Side-chain replacements in a minibinder against an Hsp90 activator homologue domain

A tyrosine stands out on the first strand of the target, an Activator of Hsp90 ATPase homologue 1/2-like C-terminal domain-containing protein. That strand and a neighbouring helix form most of the site for a 65-residue minibinder. All structures here are computed, and every effect on binding is a model's estimate rather than a measurement.

Target sequence: MATLYHQLMINAPAAKVFQALSTIEGIGSWWDTPKAGEHEQLAAWLFEPGAGHDVLIMAVDESVPNSRILWRCVSEHEQSSPASAWFGTGIVFELAANADKTMLEFRHAGWDESNRYLGFCNFQWAMSLKALKDYCERR

Starting binder sequence: GERYFYTIVFQILNNPEDDQKQEEFFDFLYSFFEKKGLPHDDLKSRIEYDDGTIDVEIDIEVEDL

Here is the predicted structure of the unmutated complex.
């Protein structure tokens, strides 16, 4: 099993970072724009590529204000899709306030360590988390 | 101008007794990049494996090649 990991300091309050990770407009500002939905009575984010194809479904297993968010991938995809690697994996955002800044620790755990998309996905996360930082630091 | 990234990957063993040495190694690398004027992000990136190995990833942004 493998875990993708990133750590960065965001020059914004934890509440702003949490909002960017927990609202439709927030998530859409640094990643894809989801629709709100449900999975087995849990809140979930639904990411659609368009025309009803390949919905990525991230169940929200935890959401602790200003502190911690856990998403779990509950959608299955064809093996030819990079998203097929995500089923059963979990994404953790941990926020620690540091004065007027936030230390973010990001983990995407539960990967098959032989999966060919590990490195590419971790690079994509690096780019997306830098976009999160830029969004949170505006204004 | 086009923007490119070069990713440097170091594979190390994650030994709990050596966690401090790992942090010192990353601090050395980032200090070296700073002294050479090589742009790098402040993002600390890893892939952690169950066998105790770690792939440390450093992305270096370059302008127009």
């Amino acid at each position: 099993m493998a875990t993708l990991y990133h750590q960065l300091m965001i020059n914004a309050p934890a509440a702003k970072v949490f909002q960017a990770l927990s609202t439709i407009e927030g998530i859409g500002s640094w990643w894809d724009t989801p629709k709100a939905g449900e999975h087995e009575q849990l809140a979930a984010w639904l990411f659609e590529p368009g025309a009803g194809h390949d919905v990525l479904i991230m169940a929200v297993d935890e959401s602790v204000p200003n502190s911690r968010i856990l998403w779990r991938c509950v959608s299955e995809h064809e093996q030819s899709s990079p998203a097929s690697a995500w089923f059963g994996t979990g994404i953790v955002f941990e926020l620690a306030a540091n004065a007027d800044k936030t230390m973010l620790e990001f983990r995407h755990a539960g990967w098959d360590e032989s999966n060919r998309y590990l490195g590419f996905c971790n690079f994509q996360w690096a780019m997306s988390l830098k976009a999160l930082k830029d969004y949170c630091e505006r204004r | 101008g086009e923007r490119y990234f070069y990713t440097i990957v170091f594979q190390i063993l994650n030994n709990p007794e050596d966690d401090q040495k790992q942090e010192e190694f990353f601090d050395f690398l980032y200090s070296f990049f700073e002294k050479k004027g090589l742009p790098h992000d402040d993002l600390k990136s890893r892939i952690e494996y169950d066998d105790g190995t770690i792939d440390v990833e450093i992305d270096i942004e370059v302008e127009d090649l």

At the start, the binder's second strand pairs with the target's first, with backbone hydrogen bonds from binder K44, R46 and E48 to target Q7, Y5 and T3. Every replacement is made in the binder, and each design is compared with its parent, the best design so far.

Does K to V at position 44 make this a better binder in the model?

Prediction: No, a worse one. In the parent, K44 bonds to target Q7 through its backbone. Valine could do the same and generally suits a strand, but the variant cannot be placed reliably on the target, so the contacts leave the loss unexplained.

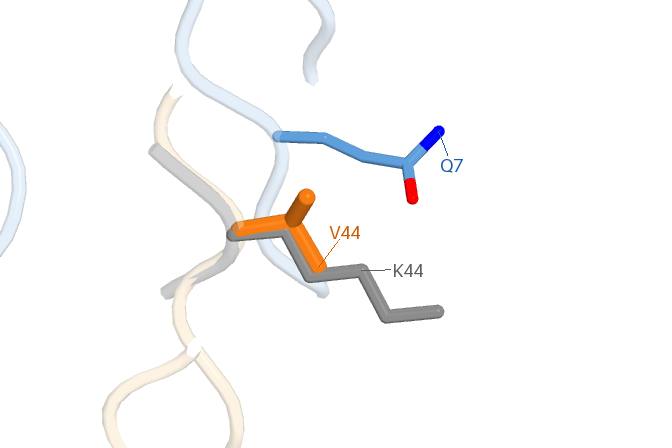
K to V at position 44 beside target Q7, with the old side chain gray, the new one orange and target residues blue. The close-ups each come from a single predicted structure, whose polar contacts are dashed; the text goes by what most predictions agree on, which may be fewer bonds.

Is the target expected to be bound less tightly after L to Y at position 43?

Prediction: Yes, less tightly. From the pairing strand, binder L43 nestles against target H6, L8 and A126. The variant's placement is uncertain, but a larger ring with a polar tip may fit poorly between the target's strand and helix.

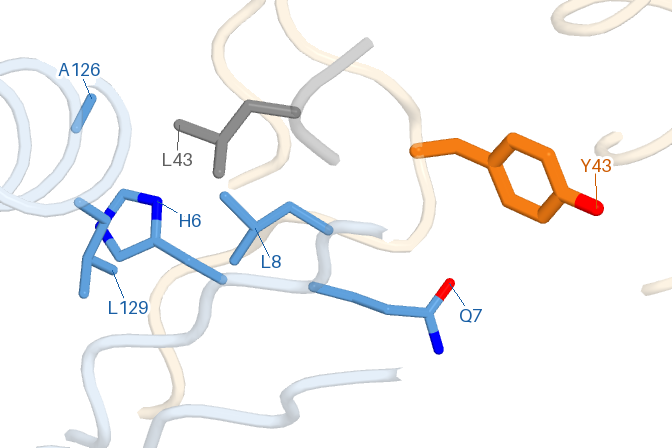
L to Y at position 43, overlaid on the parent's pose, with target H6, L8 and A126.

Does the design with I to Y at position 47 and Y to M at position 49 retain less predicted affinity than the parent?

Prediction: Yes, far less. Further along the pairing strand, binder I47 rests against target L4, L118 and N122, and binder Y49 against target A2 and E113. No dependable complex emerges for the variant. Tyrosine may crowd the leucine patch, though this design cannot separate the two replacements.

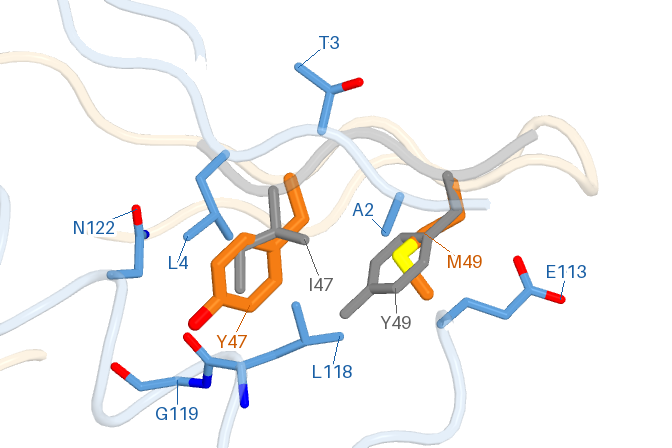
I to Y at position 47 and Y to M at position 49, with target A2, L4, E113 and L118.

With Y to H at position 49, would the modelled binder hold the target more firmly?

Prediction: No, far less firmly. Histidine is smaller and more polar than tyrosine and may cover the surface at target A2 and E113 less well. The model settles on no clear arrangement to confirm this.

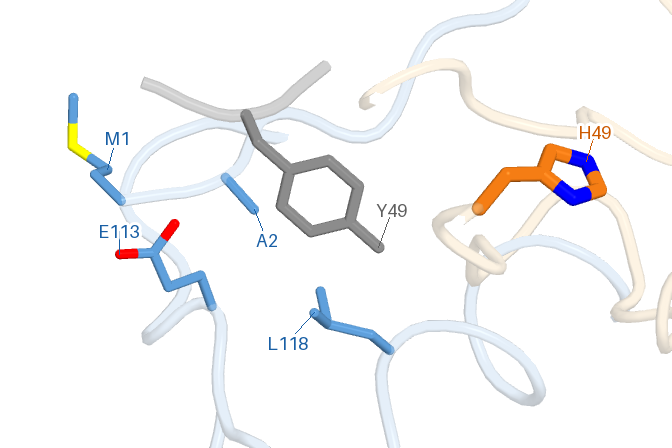
Y to H at position 49, overlaid on the parent's pose, with target A2, E113 and L118.

Claim: the parent and the design with S to N at position 45 and D to G at position 50 are predicted to bind about equally. True or false?

Prediction: False; the variant binds far worse. In the parent, S45 on the strand hydrogen-bonds to target H6, and D50 in the following loop holds target M1. The variant has no trustworthy pose, and either replacement or both could be responsible.

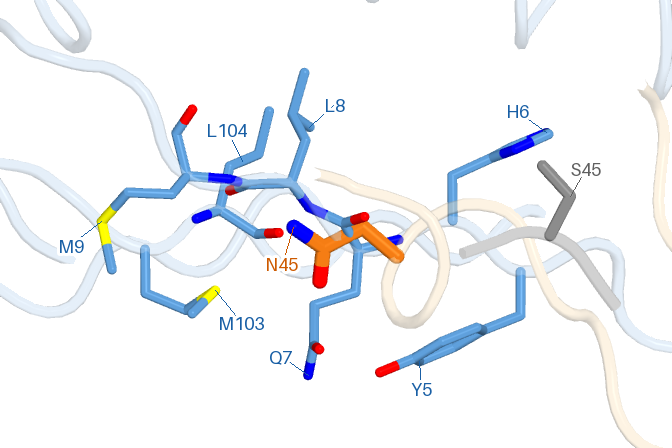
S to N at position 45, overlaid on the parent's pose, with target Y5, H6 and Q7.

Do S to Q at position 45 and E to N at position 57 improve predicted binding?

Prediction: No, it is about the same. Binder Q45 gives up serine's hydrogen bond to target H6, lies against that ring and bonds to target N122 instead. Meanwhile N122 loses its hydrogen bonds to the binder's R46 backbone and to position 57 on the third strand, where asparagine only grazes it. Gains and losses plausibly cancel, and the parent stays.

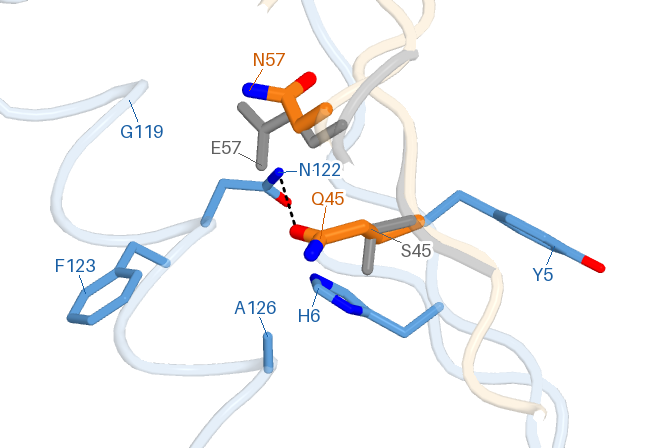
S to Q at position 45 and E to N at position 57, with target H6, N122 and F123.

Will the target be bound less tightly in the model after Y to M at position 49 and D to N at position 59?

Prediction: No, about equally tightly. Binder M49 only brushes target M1, A2 and E113, while N59 on the third strand keeps aspartate's contact with target F123. The salt bridge to target K130 passes from binder D41 to E61. Methionine's long nonpolar chain seems an adequate stand-in for tyrosine, at least in this pair.

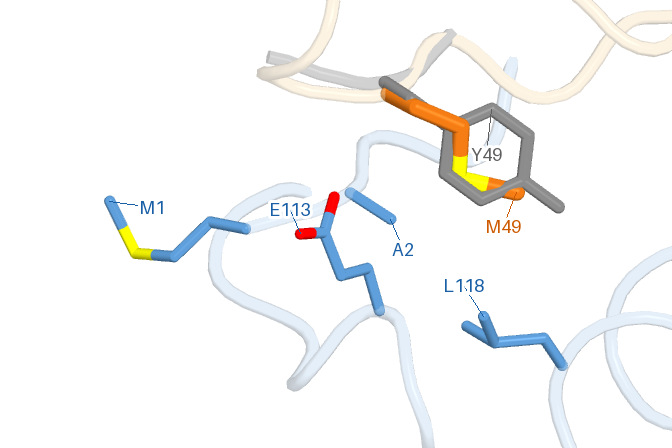
Y to M at position 49, with target M1, A2, E113 and L118.

Does the design with F to Q at position 5 and I to S at position 47 keep less computed affinity than the parent?

Prediction: Yes, far less. Binder F5, on the first strand, lies against target F123 and M127, while binder I47 covers target L4 and L118. Making both polar probably sacrifices hydrophobic burial, but the variant is not docked with any certainty and neither replacement is tested alone.

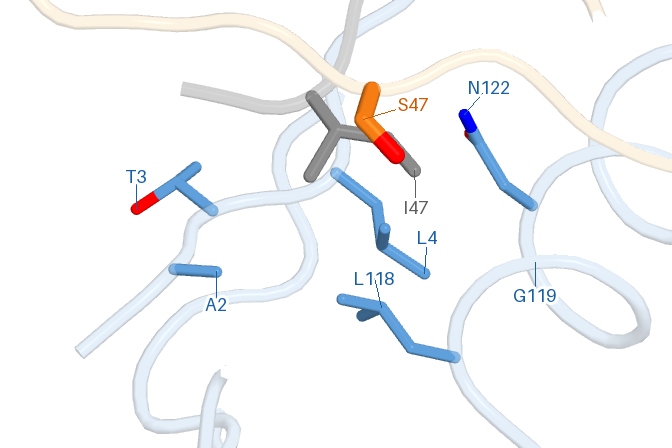
I to S at position 47, with target L4, L118 and N122.

Given L to N at position 43 and I to F at position 47, would the binder be expected to hold on more firmly?

Prediction: No, far less firmly. Both aliphatic side chains reach between the target's strand and helix in the parent. Asparagine may be too polar there, or phenylalanine too bulky; without a reliable pose, the cause stays open.

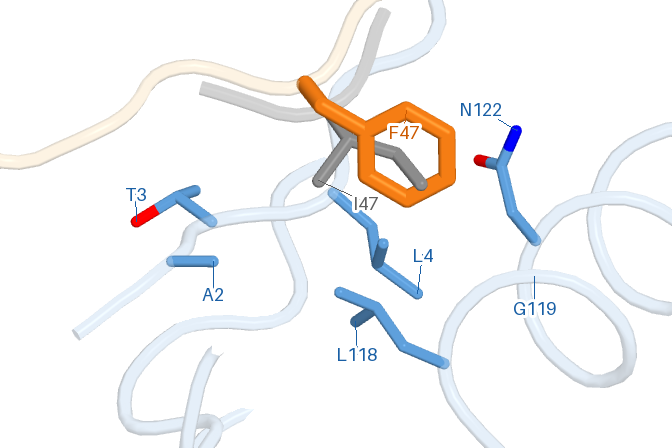
I to F at position 47, with target L4, L118 and N122.

Claim: R to Y at position 46 leaves predicted binding about equal to the parent's. True or false?

Prediction: True, about equal. Like arginine, binder Y46 pairs with the backbone of target Y5 and leans on that residue, although its backbone bond to target N122 disappears. The strand pairing appears to matter more than the side chain. The starting design remains the parent.

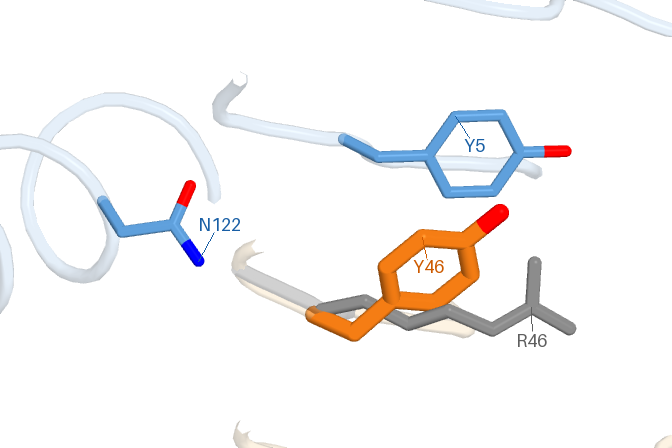
R to Y at position 46, with target Y5 and N122.

Does D to I at position 42 make for a better binder in the model?

Prediction: Yes, a far better one, and it becomes the parent. Aspartate at this strand position hardly reaches target Q7, and isoleucine only skims Q7 and L8, so direct contact explains little. Elsewhere, binder Y30 meets target M9, and binder E34 and D41 form salt bridges with target K101 and K133. Binder L43 draws away from target H6 and L8, and binder D41 from target K130. Isoleucine favours strands much more than aspartate does, so it may steady this one and let the binder settle differently.

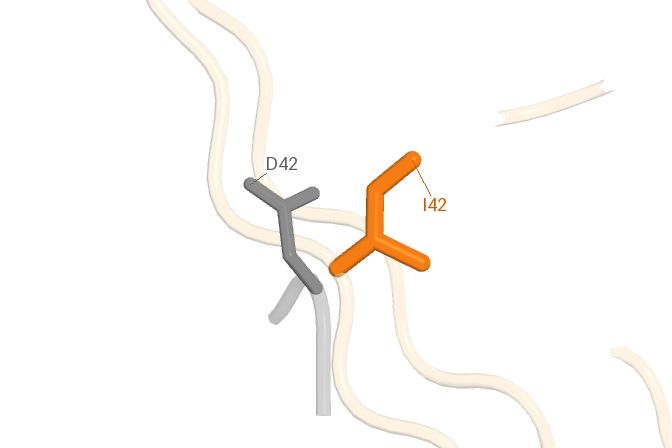
D to I at position 42, with no target residue near enough to be drawn.

Is the target predicted to be bound less tightly after D to L at position 19 and K to V at position 44?

Prediction: No, more tightly, and both replacements carry forward. Position 19, in the binder's helix, has no lasting target contact before or after. Binder V44 keeps the backbone bond to target Q7 but sheds lysine's other contacts with Y5 and Q7. Binder F26 now meets target M103, and binder Y30 hydrogen-bonds to target K101. Valine alone is unfavourable in the starting design, so the difference may lie in L19 or in the new I42 background.

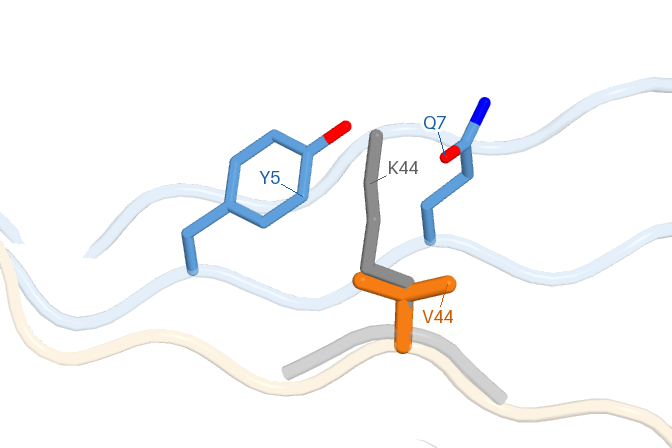
K to V at position 44, with target Y5 and Q7.

Does the design with F to L at position 26 and D to G at position 50 retain less modelled affinity than the parent?

Prediction: No, it holds more and becomes the parent. In the binder's helix, the smaller L26 leaves target M103 and just grazes Q7, while binder Y30 takes over at M103 and the bonds to target K101 lapse. Binder G50 loses aspartate's extra contacts with target M1, keeps the backbone pairing and adds a backbone bond to target E113. Removing a negative charge near that glutamate may help, but neither replacement can be credited alone.

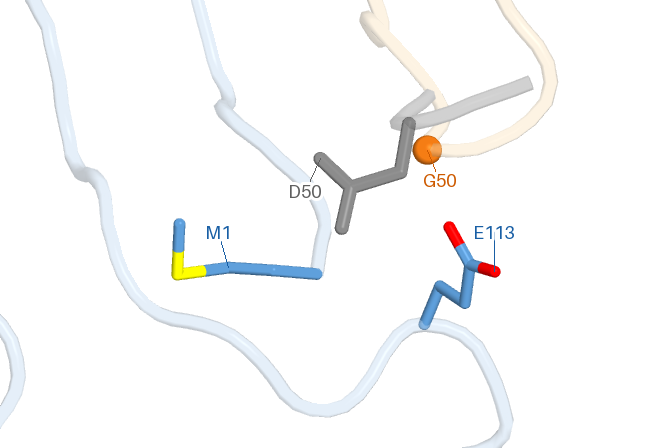
D to G at position 50, with target M1 and E113.

With Y to N at position 49, would the computed hold on the target be firmer?

Prediction: No, far less firm. Binder Y49 touches target M1, E113 and L118 only lightly in this parent. Yet with asparagine, positions 49 and 47 both lose contact with target L118, and binder G50 comes unpaired from target M1. A large, mostly nonpolar side chain may support this whole end of the strand.

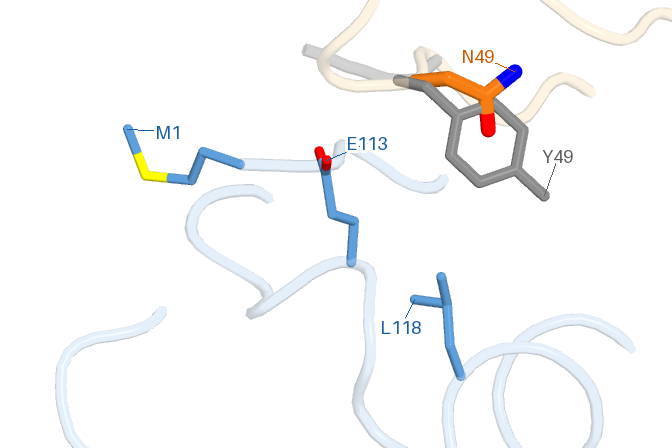
Y to N at position 49, with target M1, E113 and L118.

Claim: the design with E to K at position 48 and the parent bind about equally in the model. True or false?

Prediction: False; the variant binds worse. The backbone bond to target T3 survives, but binder I47 slips off target L118 and binder R46 loses its bond to target N122. Another positive charge near binder R46 and target R107 may be unfavourable.

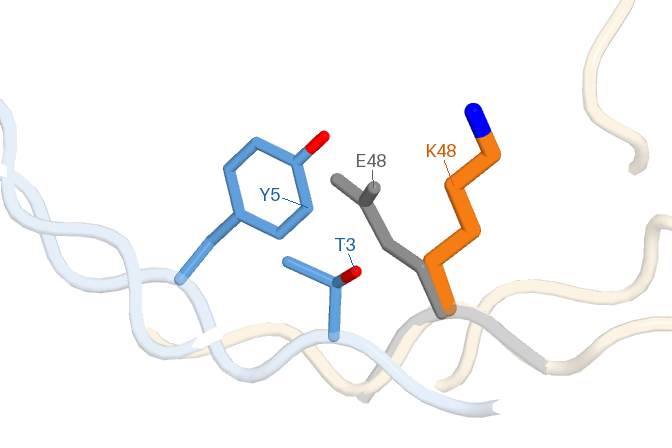
E to K at position 48, with target T3 and Y5.

Do L to V at position 43 and R to A at position 46 give a better predicted binder?

Prediction: No, it is much the same, and the parent stays. The shorter V43 gives up leucine's contacts with target A126 and K130 and only skims Q7 and L8. Binder A46 keeps the contacts with target Y5 and N122 while removing a positive charge close to target R107. That relief may offset the lost packing.

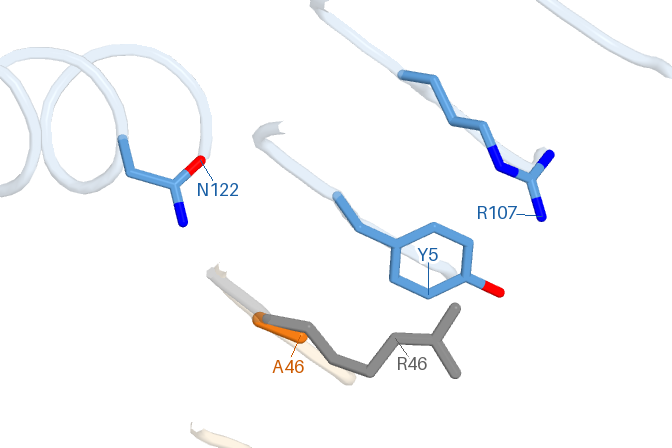
R to A at position 46, with target Y5, R107 and N122.

Is the target expected to be held less tightly after S to L at position 45?

Prediction: Yes, far less tightly. Leucine presses against target H6 and A126 but cannot make serine's hydrogen bond to H6. Binder R46 also loses its bond to target N122, and binder I47 its contact with target L118. A nonpolar group here probably leaves a polar partner unsatisfied and shifts the strand.

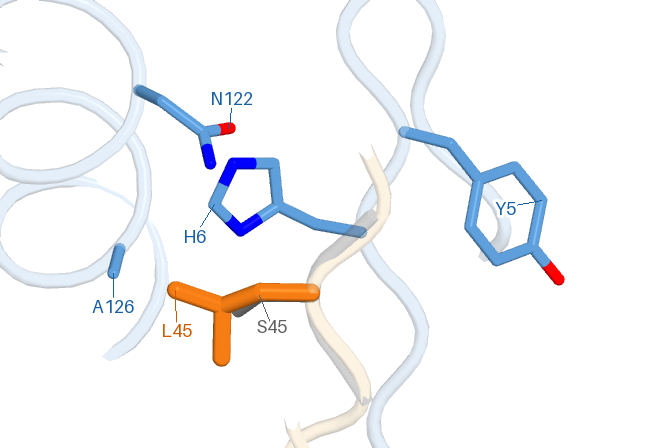
S to L at position 45, with target H6, N122 and A126.

Does the design with R to Q at position 46 and E to R at position 48 retain less predicted affinity than the parent?

Prediction: No, about the same, and it is not carried forward. Both positions keep their backbone pairing. Binder R48 gains contact with target Y5 but sits near the like charge of target R107, and binder I47 loses target L118. Removing the arginine at 46 may make a positive charge at 48 easier to tolerate than in the lysine design.

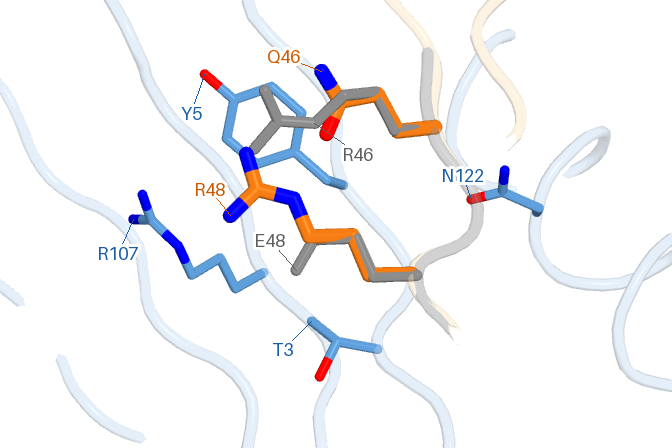
R to Q at position 46 and E to R at position 48, with target T3, Y5 and R107.

Given I to A at position 47 and D to K at position 51, would the modelled binder hold on more firmly?

Prediction: No, less firmly. Alanine falls short of target L4 and L118 and scarcely reaches T3 and N122. In the binder's loop, K51 loses aspartate's faint contact with target E113. Binder Y49 settles closer to target A2, E113 and L118, apparently without compensating. The uncovered leucine patch is a likely cause, though the replacements are not separated.

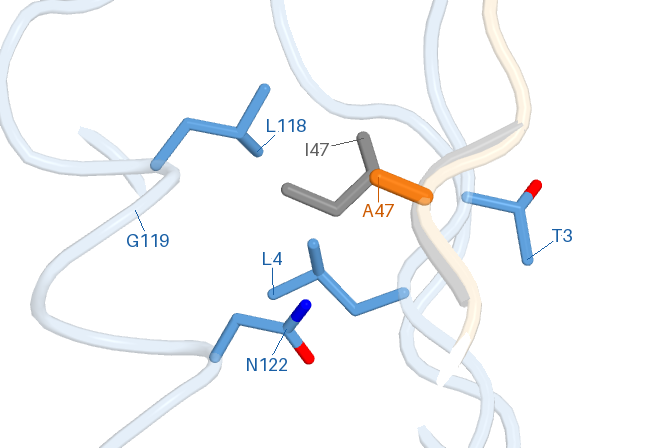
I to A at position 47, with target T3, L4, L118 and N122.

The best design overall carries D to L at position 19, F to L at position 26, D to I at position 42, K to V at position 44 and D to G at position 50. It is predicted to bind far better than the start, with a confidently modelled interface.

Final binder sequence: GERYFYTIVFQILNNPEDLQKQEEFLDFLYSFFEKKGLPHDILVSRIEYGDGTIDVEIDIEVEDL

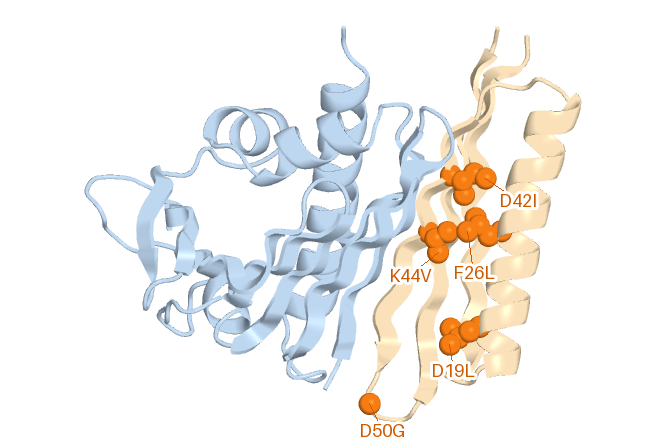
The whole final complex, with the target pale blue, the binder pale orange and side chains that differ from the start as orange spheres.

The predictions favour a binder that extends the target's sheet, with the backbones of positions 44, 46, 48 and 50 bonded to target Q7, Y5, T3 and M1. Position 46 tolerates varied side chains, while glutamate is preferred to lysine at 48. Isoleucine in place of aspartate at 42 gives the clearest gain despite little direct contact. Valine at 44 and glycine at 50 appear in both better and worse designs, so their value may depend on context.

Among the side chains that carry the interface, the predictions favour an aliphatic residue at 43, serine at 45 to bond with target H6, isoleucine at 47 on target L4 and L118, and tyrosine at 49. Glutamine at 45 and methionine at 49 are each tolerated in one paired design. Binder Y30 on target M9 and M103, and binder D41 opposite target K133, complete the interface. The choices to avoid are tyrosine at 43, leucine at 45, histidine or asparagine at 49 and, on the evidence of paired replacements only, small or aromatic residues at 47.